# Designing an Antibody Fv Against Phosphoglycerate Mutase

The target was a 2,3-diphosphoglycerate-dependent phosphoglycerate mutase from Bacillota, an enzyme of glycolysis.

Target sequence: MKMYIIRHGQTPWNARKCLQGRSDVDLNENGIYLAELTGKALRDVTFDMAFTSPLIRAKHTAQCILAGRKVPIIEDERLIEISFGIYEGCCYAEENRQVPQQWIENFFHAPQDYVAAPGGESLDDVEKRTRNFMEDICSRKELQDKTILVSTHGCALRGLLNSIRESNREDYWHGGVSKNCAVSIVTCNRGEKPVLVEENHIYY

Starting Fv: VH: QVQLKESGPGILQPSQTLSLTCSFSGFSVSLSDITVSWIRQPSGKGLEWLAHILPDDEKHYNPSLKSRLKISKDTSNNQVFLKITSVDTADTATYYCVQIGLDYWGQGTSVTVSS VL: DIVLTQSPGSLAVSLGQRATISCRASESLEKYSFNYLHWYQQKPGQPPKLLIYRATSRESGIPDRFSGSGSRTDFTLTINPVEADDVATYYCQQQTLFSSTFGAGTKLEIK

Predicted complex (target, then binder):
Amino acid sequence: MKMYIIRHGQTPWNARKCLQGRSDVDLNENGIYLAELTGKALRDVTFDMAFTSPLIRAKHTAQCILAGRKVPIIEDERLIEISFGIYEGCCYAEENRQVPQQWIENFFHAPQDYVAAPGGESLDDVEKRTRNFMEDICSRKELQDKTILVSTHGCALRGLLNSIRESNREDYWHGGVSKNCAVSIVTCNRGEKPVLVEENHIYY
Amino acid sequence: QVQLKESGPGILQPSQTLSLTCSFSGFSVSLSDITVSWIRQPSGKGLEWLAHILPDDEKHYNPSLKSRLKISKDTSNNQVFLKITSVDTADTATYYCVQIGLDYWGQGTSVTVSS
Amino acid sequence: DIVLTQSPGSLAVSLGQRATISCRASESLEKYSFNYLHWYQQKPGQPPKLLIYRATSRESGIPDRFSGSGSRTDFTLTINPVEADDVATYYCQQQTLFSSTFGAGTKLEIK
Repeated sequence: MKMYIIRHGQTPWNARKCLQGRSDVDLNENGIYLAELTGKALRDVTFDMAFTSPLIRAKHTAQCILAGRKVPIIEDERLIEISFGIYEGCCYAEENRQVPQQWIENFFHAPQDYVAAPGGESLDDVEKRTRNFMEDICSRKELQDKTILVSTHGCALRGLLNSIRESNREDYWHGGVSKNCAVSIVTCNRGEKPVLVEENHIYY
Repeated sequence: QVQLKESGPGILQPSQTLSLTCSFSGFSVSLSDITVSWIRQPSGKGLEWLAHILPDDEKHYNPSLKSRLKISKDTSNNQVFLKITSVDTADTATYYCVQIGLDYWGQGTSVTVSS
Repeated sequence: DIVLTQSPGSLAVSLGQRATISCRASESLEKYSFNYLHWYQQKPGQPPKLLIYRATSRESGIPDRFSGSGSRTDFTLTINPVEADDVATYYCQQQTLFSSTFGAGTKLEIK
């Protein structure tokens, strides 16, 4: 099995550096262009199916990459972004920060010290569901010879890749925060350990 | 927060080359990650798209003006450029640069091609 | 080339009434189950301001009295109720990776 794992295209909240989490914010027009350029670069890849986060920005990105090809797109709740609870929609950029400084610094730079916002998810919560997704999909007999598109979000994508690395919490952001439409490629064979072949590749 | 500012010659004569600069400030985005467009508007008339430059440096032009247009960018200085060769009085307009996705328009720069 | 035909060219509406502006495309603007047609408001001496993106979605900060409808080739901007601040020219736009086109505009006035 070969998985192409992508972070969704740009949204207005990405451009303003505002926390999105579970908020159902769609792509902006630049985000559509990034996804379309990525899809053009992957036009020779035959995708058998796609899994997407239920959030519109991830689903819309998958649609743009597939460019109207007749590929089944299946929503999977395990691919949804981390919930930021009461801080969703708040800007985290230094010049107009609307969240506690130490809390956001912990999220990006000291994830071992990150505590979920009220109504939000911990990094343990994200890792549990993304690991479950990887283990489930990689174990499916019917998918072993298939090429799969996976459309998800920045924090959830790290959870998926960290399920392969056996990394500790301190290294949650190893490989960095993926750019919009960055593509990571994983191969997994039943009974064997998954292999990260490509990480955060940009086609635009 | 992000600000776009157009600059240009103000006035030029027929047959000259119009050179326009769009400068970006107040950054949360890189020019390698965004699409920038040039659009013009003659006084009291409609909007006309001229060109855009994509994140991967791919360029597209209005077909009716394509032979006279050149768009480019300098990512290190956060600038986008447009040249229009062989101008005439029909090129008199307000010129806008636009960041696609945030709906950020510059204030526009007025260009007059005097006879 | 995609041509956008706006109608009417100008429109005079009483305060509190409904204004309806049409935009017709020479070919379908539907892609990925979305319609890539946008509506702008422009007041004199100002750059255009986005109102509606992808036919039906209001931009952040745009009042509920602005709405977009339509699909494929036929689109409508509705302003209901019209207020004095709505005196402007309205443009439809289509936009792709390869090109962008504007309608000729519709001037809205209060009668």

The site centered on a helix running from Glu29 through Tyr33 to Lys40, flanked by helices bearing Ala15 and His60 and by loops bearing Asp26 and Lys179. Numbering is sequential along each chain, not by an antibody scheme. Binder residues are marked heavy or light; unmarked residues are the target's.

All structures and binding outcomes here were computed, and none was measured. Each trial was compared with the parent sequence, the best design up to that point.

## Trial 1

Light tyrosine 32 to leucine, tyrosine 36 to tryptophan, histidine 38 to aspartate and arginine 54 to tryptophan likely made a far looser binder, with no reliable pose.

Light Arg54 had formed salt bridges with Asp26 and Glu29, and light His38 had rested against Glu29. Removing a positive charge and adding a negative one plausibly disfavored this acidic patch, although the tyrosines' hydrogen bonds to Glu36 and His60 were also at stake.

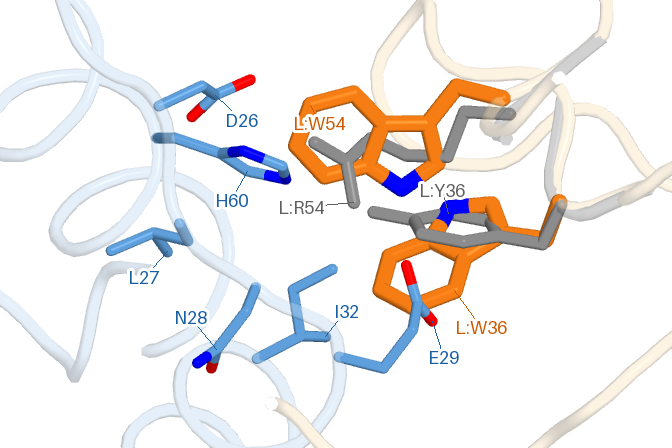
Light arginine 54 and tyrosine 36 to tryptophan, overlaid on the parent pose near Asp26, Glu29 and His60, with old side chains gray, new ones orange and target residues blue. These views use one predicted model apiece and draw its polar contacts as dashes; the description keeps to bonds found in a majority of the models.

## Trial 2

Heavy serine 32 to glycine, aspartate 33 to glutamate and aspartate 56 to glutamate, with light tyrosine 32 to asparagine, seemed highly unfavorable to predicted binding.

The variant could not be placed confidently. Both acidic mutations preserved charge, whereas asparagine removed a ring that had lain against Glu36, Gln63, Cys64 and Ala67. That loss may have contributed.

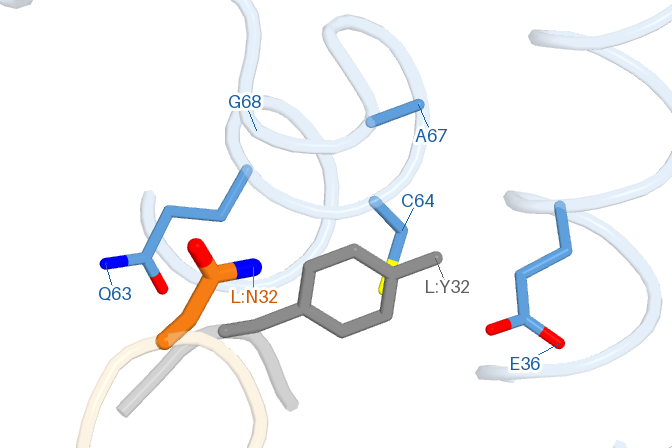
Light tyrosine 32 to asparagine, overlaid on the parent pose near Glu36, Gln63 and Cys64.

## Trial 3

With heavy serine 28 to glutamate, isoleucine 34 to histidine, threonine 35 to tryptophan and proline 55 to leucine, predicted binding was severely impaired.

Heavy Thr35 had hydrogen-bonded to Asn30 beside Tyr33, and heavy Pro55 had contacted Leu34 and Leu37. Larger residues may have crowded this helix, but no dependable pose emerged to show it.

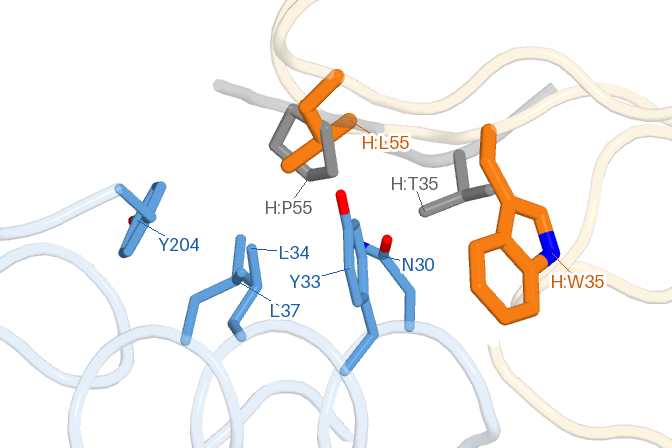
Heavy proline 55 to leucine and threonine 35 to tryptophan, with Asn30, Tyr33 and Leu37.

## Trial 4

The variant with heavy serine 32 to glycine, leucine 54 to valine and glycine 101 to proline, plus light leucine 97 to phenylalanine, was predicted to bind much less strongly.

Its pose was unresolved. Both leucines had touched Leu37, so shortening one and enlarging the other may have spoiled the hydrophobic fit. Proline could also have distorted heavy CDR3.

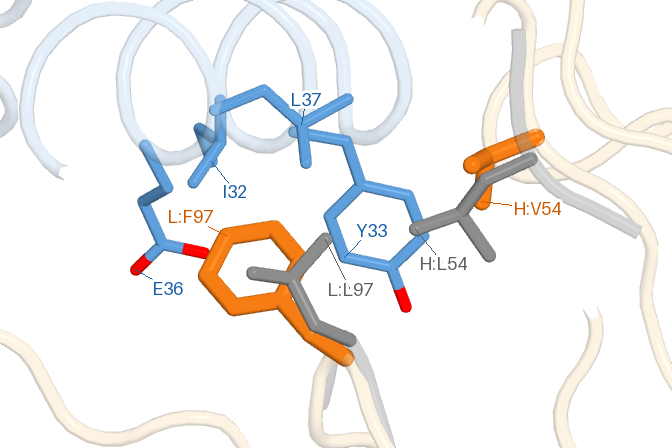
Light leucine 97 to phenylalanine and heavy leucine 54 to valine, overlaid on the parent pose near Tyr33 and Leu37.

## Trial 5

On this prediction, heavy valine 29 to isoleucine, aspartate 56 to leucine and glycine 101 to aspartate, with light threonine 96 to serine, would make binding much weaker.

Heavy Gly101 had grazed Asn28, Glu29 and Asn30, where aspartate would add bulk and like charge beside Glu29. Without a trustworthy pose, this remained one possible cause.

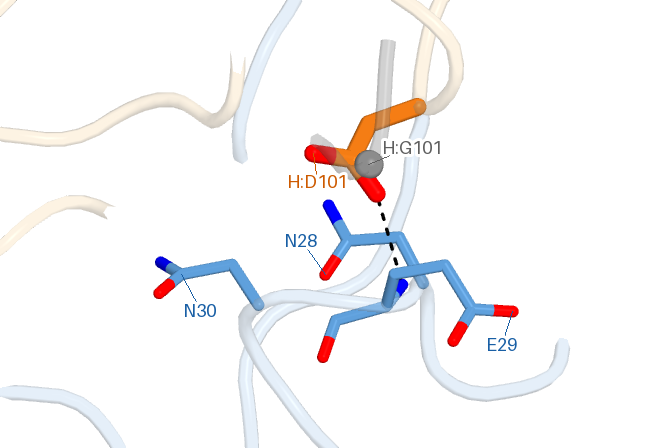
Heavy glycine 101 to aspartate, with Asn28, Glu29 and Asn30.

## Trial 6

Heavy isoleucine 34 to leucine, threonine 35 to lysine and leucine 102 to arginine, with light tyrosine 32 to threonine, likely loosened binding greatly.

No convincing complex was modelled. Long, charged side chains replaced residues that had contacted Tyr33 and Ala15, and the light Tyr32 ring was removed again. These effects could not be separated.

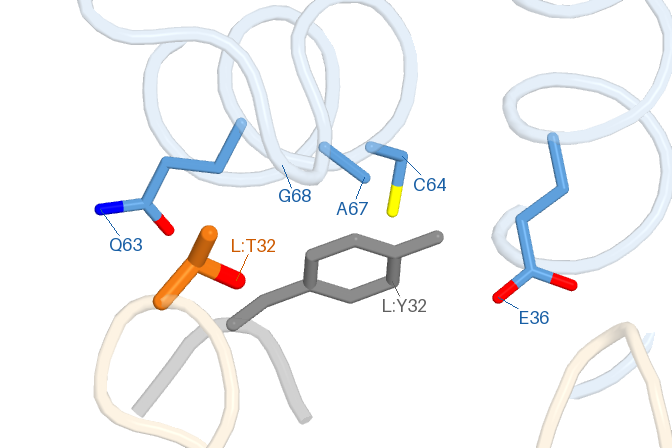
Light tyrosine 32 to threonine, with Glu36, Gln63 and Cys64.

## Trial 7

Heavy serine 32 to aspartate, aspartate 33 to histidine and threonine 35 to tyrosine, with light arginine 54 to leucine, appeared strongly unfavorable to computed binding.

The pose was again uncertain. The mutations removed the charges that had paired heavy Asp33 with Lys179 and light Arg54 with Asp26 and Glu29, suggesting a loss of electrostatic complementarity.

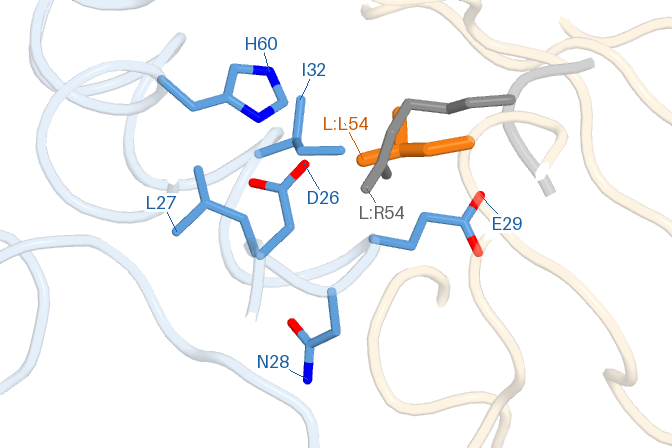
Light arginine 54 to leucine, with Asp26, Leu27 and Glu29.

## Trial 8

With heavy threonine 35 to glutamate and proline 55 to serine, and light tyrosine 32 to aspartate and tyrosine 36 to arginine, predicted binding was greatly impaired.

Aspartate at light 32 may have been repelled by Glu36, and serine offered Leu34 and Leu37 less nonpolar surface than proline had. No reliable pose was available to test either idea.

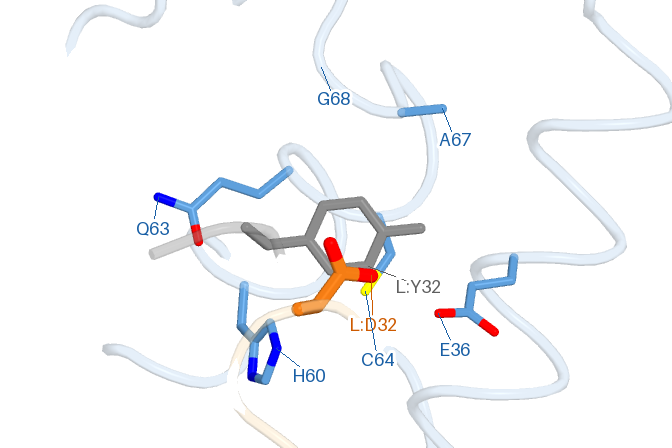
Light tyrosine 32 to aspartate, with Glu36, His60 and Gln63.

## Trial 9

The variant with heavy aspartate 33 to glutamate and threonine 35 to valine, plus light phenylalanine 34 to tyrosine and glutamine 95 to leucine, was predicted to bind about as strongly as the parent sequence.

Heavy Glu33 kept the Lys179 salt bridge and reached Tyr204. Heavy Val35 lost the side-chain hydrogen bond to Asn30 but retained the backbone one and the contact with Tyr33. Size therefore seemed more important there than the hydroxyl. Light Tyr34 still met Ile56 and His60, and light Leu95 settled against Tyr33. The starting design remained the parent sequence.

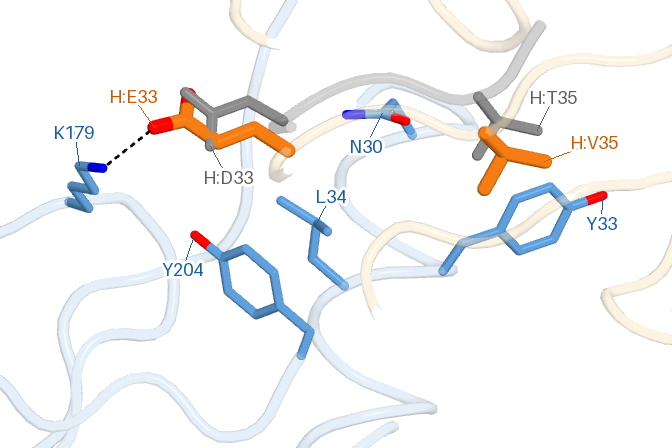
Heavy aspartate 33 to glutamate and threonine 35 to valine, with Asn30, Tyr33 and Lys179.

## Trial 10

On this prediction, heavy leucine 102 to methionine would make binding stronger.

Leucine had contacted only Ala15, whereas methionine also reached Pro12 and Arg16. Its longer, flexible, uncharged side chain probably covered this helix better. Elsewhere, heavy Phe27 gained contact with Lys17, and light Leu97 lost contact with Glu36. The variant became the parent sequence.

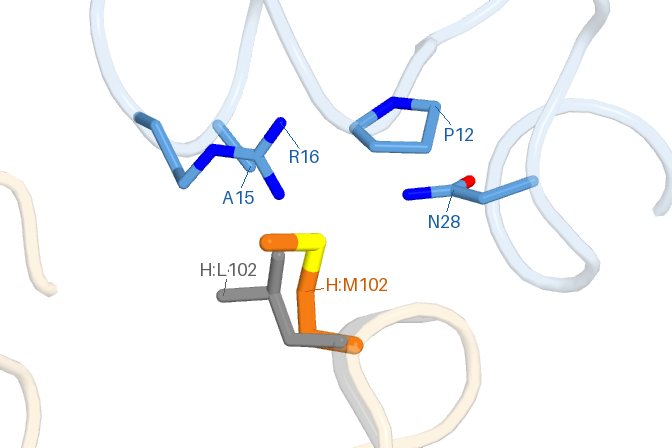
Heavy leucine 102 to methionine, with Pro12, Ala15 and Arg16.

## Trial 11

Heavy serine 28 to arginine and leucine 54 to valine, with light lysine 31 to histidine and glutamine 95 to serine, likely produced a much looser binder.

No pose was credible. Heavy Ser28 had hydrogen-bonded to Lys17, which might repel arginine, and the largely neutral histidine was a poor substitute for light Lys31 in its salt bridge with Glu36.

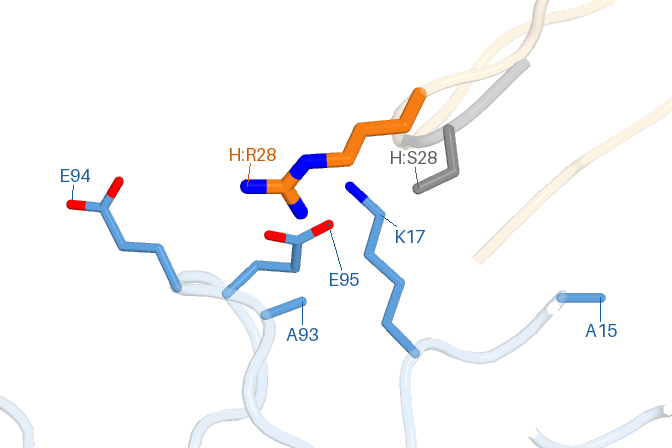
Heavy serine 28 to arginine, overlaid on the parent pose near Lys17 and Glu95.

## Trial 12

Light tyrosine 32 to glutamine, placed alone in the parent sequence, seemed very unfavorable to predicted binding.

This mutation was enough to leave the pose undetermined. The tyrosine had hydrogen-bonded to Glu36 and lain against Gln63 and Cys64, and this parent sequence apparently depended on that support.

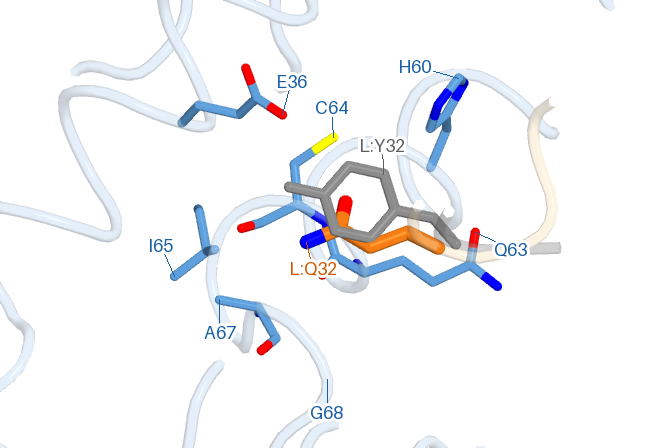
Light tyrosine 32 to glutamine, overlaid on the parent pose near Glu36, Gln63 and Cys64.

## Trial 13

With heavy aspartate 56 to asparagine, and light phenylalanine 34 to arginine, tyrosine 36 to phenylalanine and leucine 97 to isoleucine, predicted binding was improved.

Light Arg34 gave up Ile56 but stayed against His60, gaining a salt bridge with Asp26 and a hydrogen bond to Gln63. Light Phe36 kept Ile32 while losing the hydrogen bond to His60. Light Ile97 preserved contact with Tyr33 and Leu37, and heavy Asn56 retained only Tyr204. Elsewhere, heavy Glu58 lost its salt bridge with Lys40, and heavy Gly101 its backbone hydrogen bond to Asn28.

The new polar contacts may have outweighed the losses, but no mutation was isolated. All four entered the parent sequence.

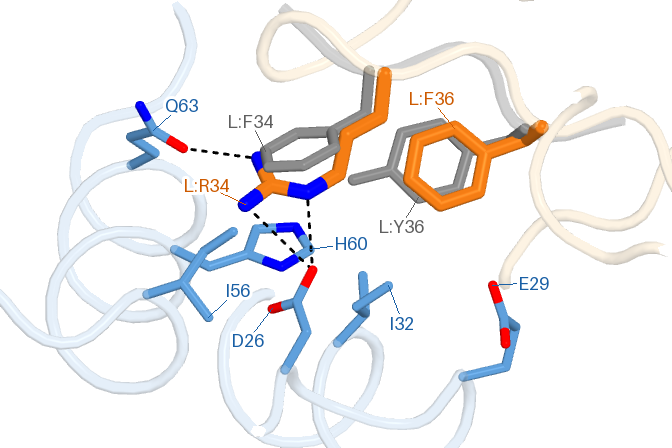
Light phenylalanine 34 to arginine and tyrosine 36 to phenylalanine, with Asp26, Ile32, His60 and Gln63.

## Trial 14

The variant with heavy histidine 60 to asparagine, plus light tyrosine 32 to glutamine, serine 57 to asparagine and glutamine 95 to leucine, was predicted to bind more strongly.

Light Gln32 exchanged the tyrosine's broad contacts for a hydrogen bond to the Gln63 backbone. Neither new asparagine touched the target steadily, and light Leu95 only brushed Glu29 and Tyr33. Heavy Glu58 and Gly101 regained their bonds to Lys40 and Asn28, while light Arg34 lost its salt bridge with Asp26.

The contacts did not clearly explain the gain. The contrast with Trial 12 suggested that the effect of light Gln32 depended on its surroundings, perhaps including light Arg34. All four mutations were kept.

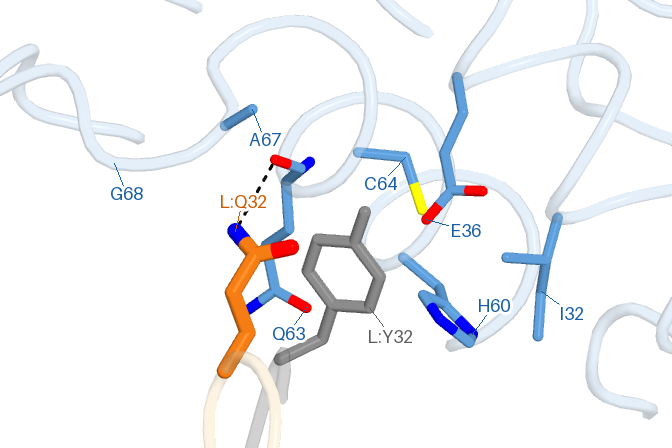
Light tyrosine 32 to glutamine, with Glu36, His60 and Gln63.

## What the target wants from a binder

The best design combined the mutations of Trials 10, 13 and 14. It had a confidently modelled interface and far stronger predicted binding than the starting Fv.

Final Fv: VH: QVQLKESGPGILQPSQTLSLTCSFSGFSVSLSDITVSWIRQPSGKGLEWLAHILPNDEKNYNPSLKSRLKISKDTSNNQVFLKITSVDTADTATYYCVQIGMDYWGQGTSVTVSS VL: DIVLTQSPGSLAVSLGQRATISCRASESLEKQSRNFLHWYQQKPGQPPKLLIYRATNRESGIPDRFSGSGSRTDFTLTINPVEADDVATYYCQQLTIFSSTFGAGTKLEIK

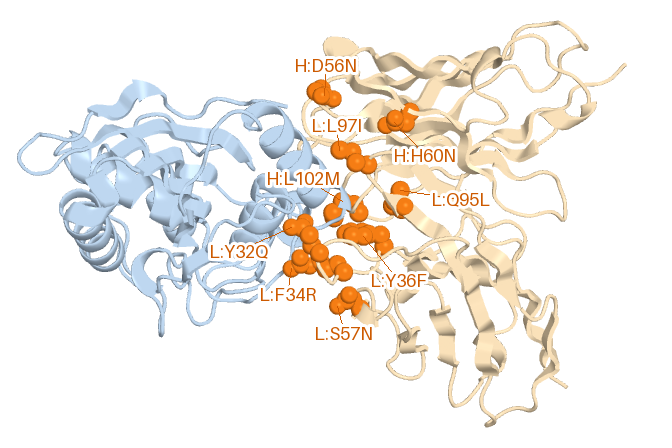
The final complex, with the target pale blue, the binder pale orange and side chains that differ from the start as orange spheres.

The predictions favored complementary charges: light Arg54 against Asp26 and Glu29, light Lys31 against Glu36, an acid at heavy 33 against Lys179, and heavy Glu58 against Lys40. They also favored nonpolar cover for the central helix, supplied by heavy Leu54, Pro55 and Ile100 and light Phe36 and Ile97. Beside Asn30 and Asn28, the best design kept a compact residue at heavy 35 and glycine at heavy 101.

The only isolated gain came from methionine at heavy 102, spanning Pro12, Ala15 and Arg16. Near His60 and Gln63, the predictions favored light Arg34 and Gln32 in combination with their accompanying mutations.

Changes to avoid included replacing light Tyr32 with glutamine alone in the earlier background. More tentatively, because they were tried only in groups, the predictions disfavored bulky or charged residues at heavy 35, added acids near Glu29, and removal of light Arg54.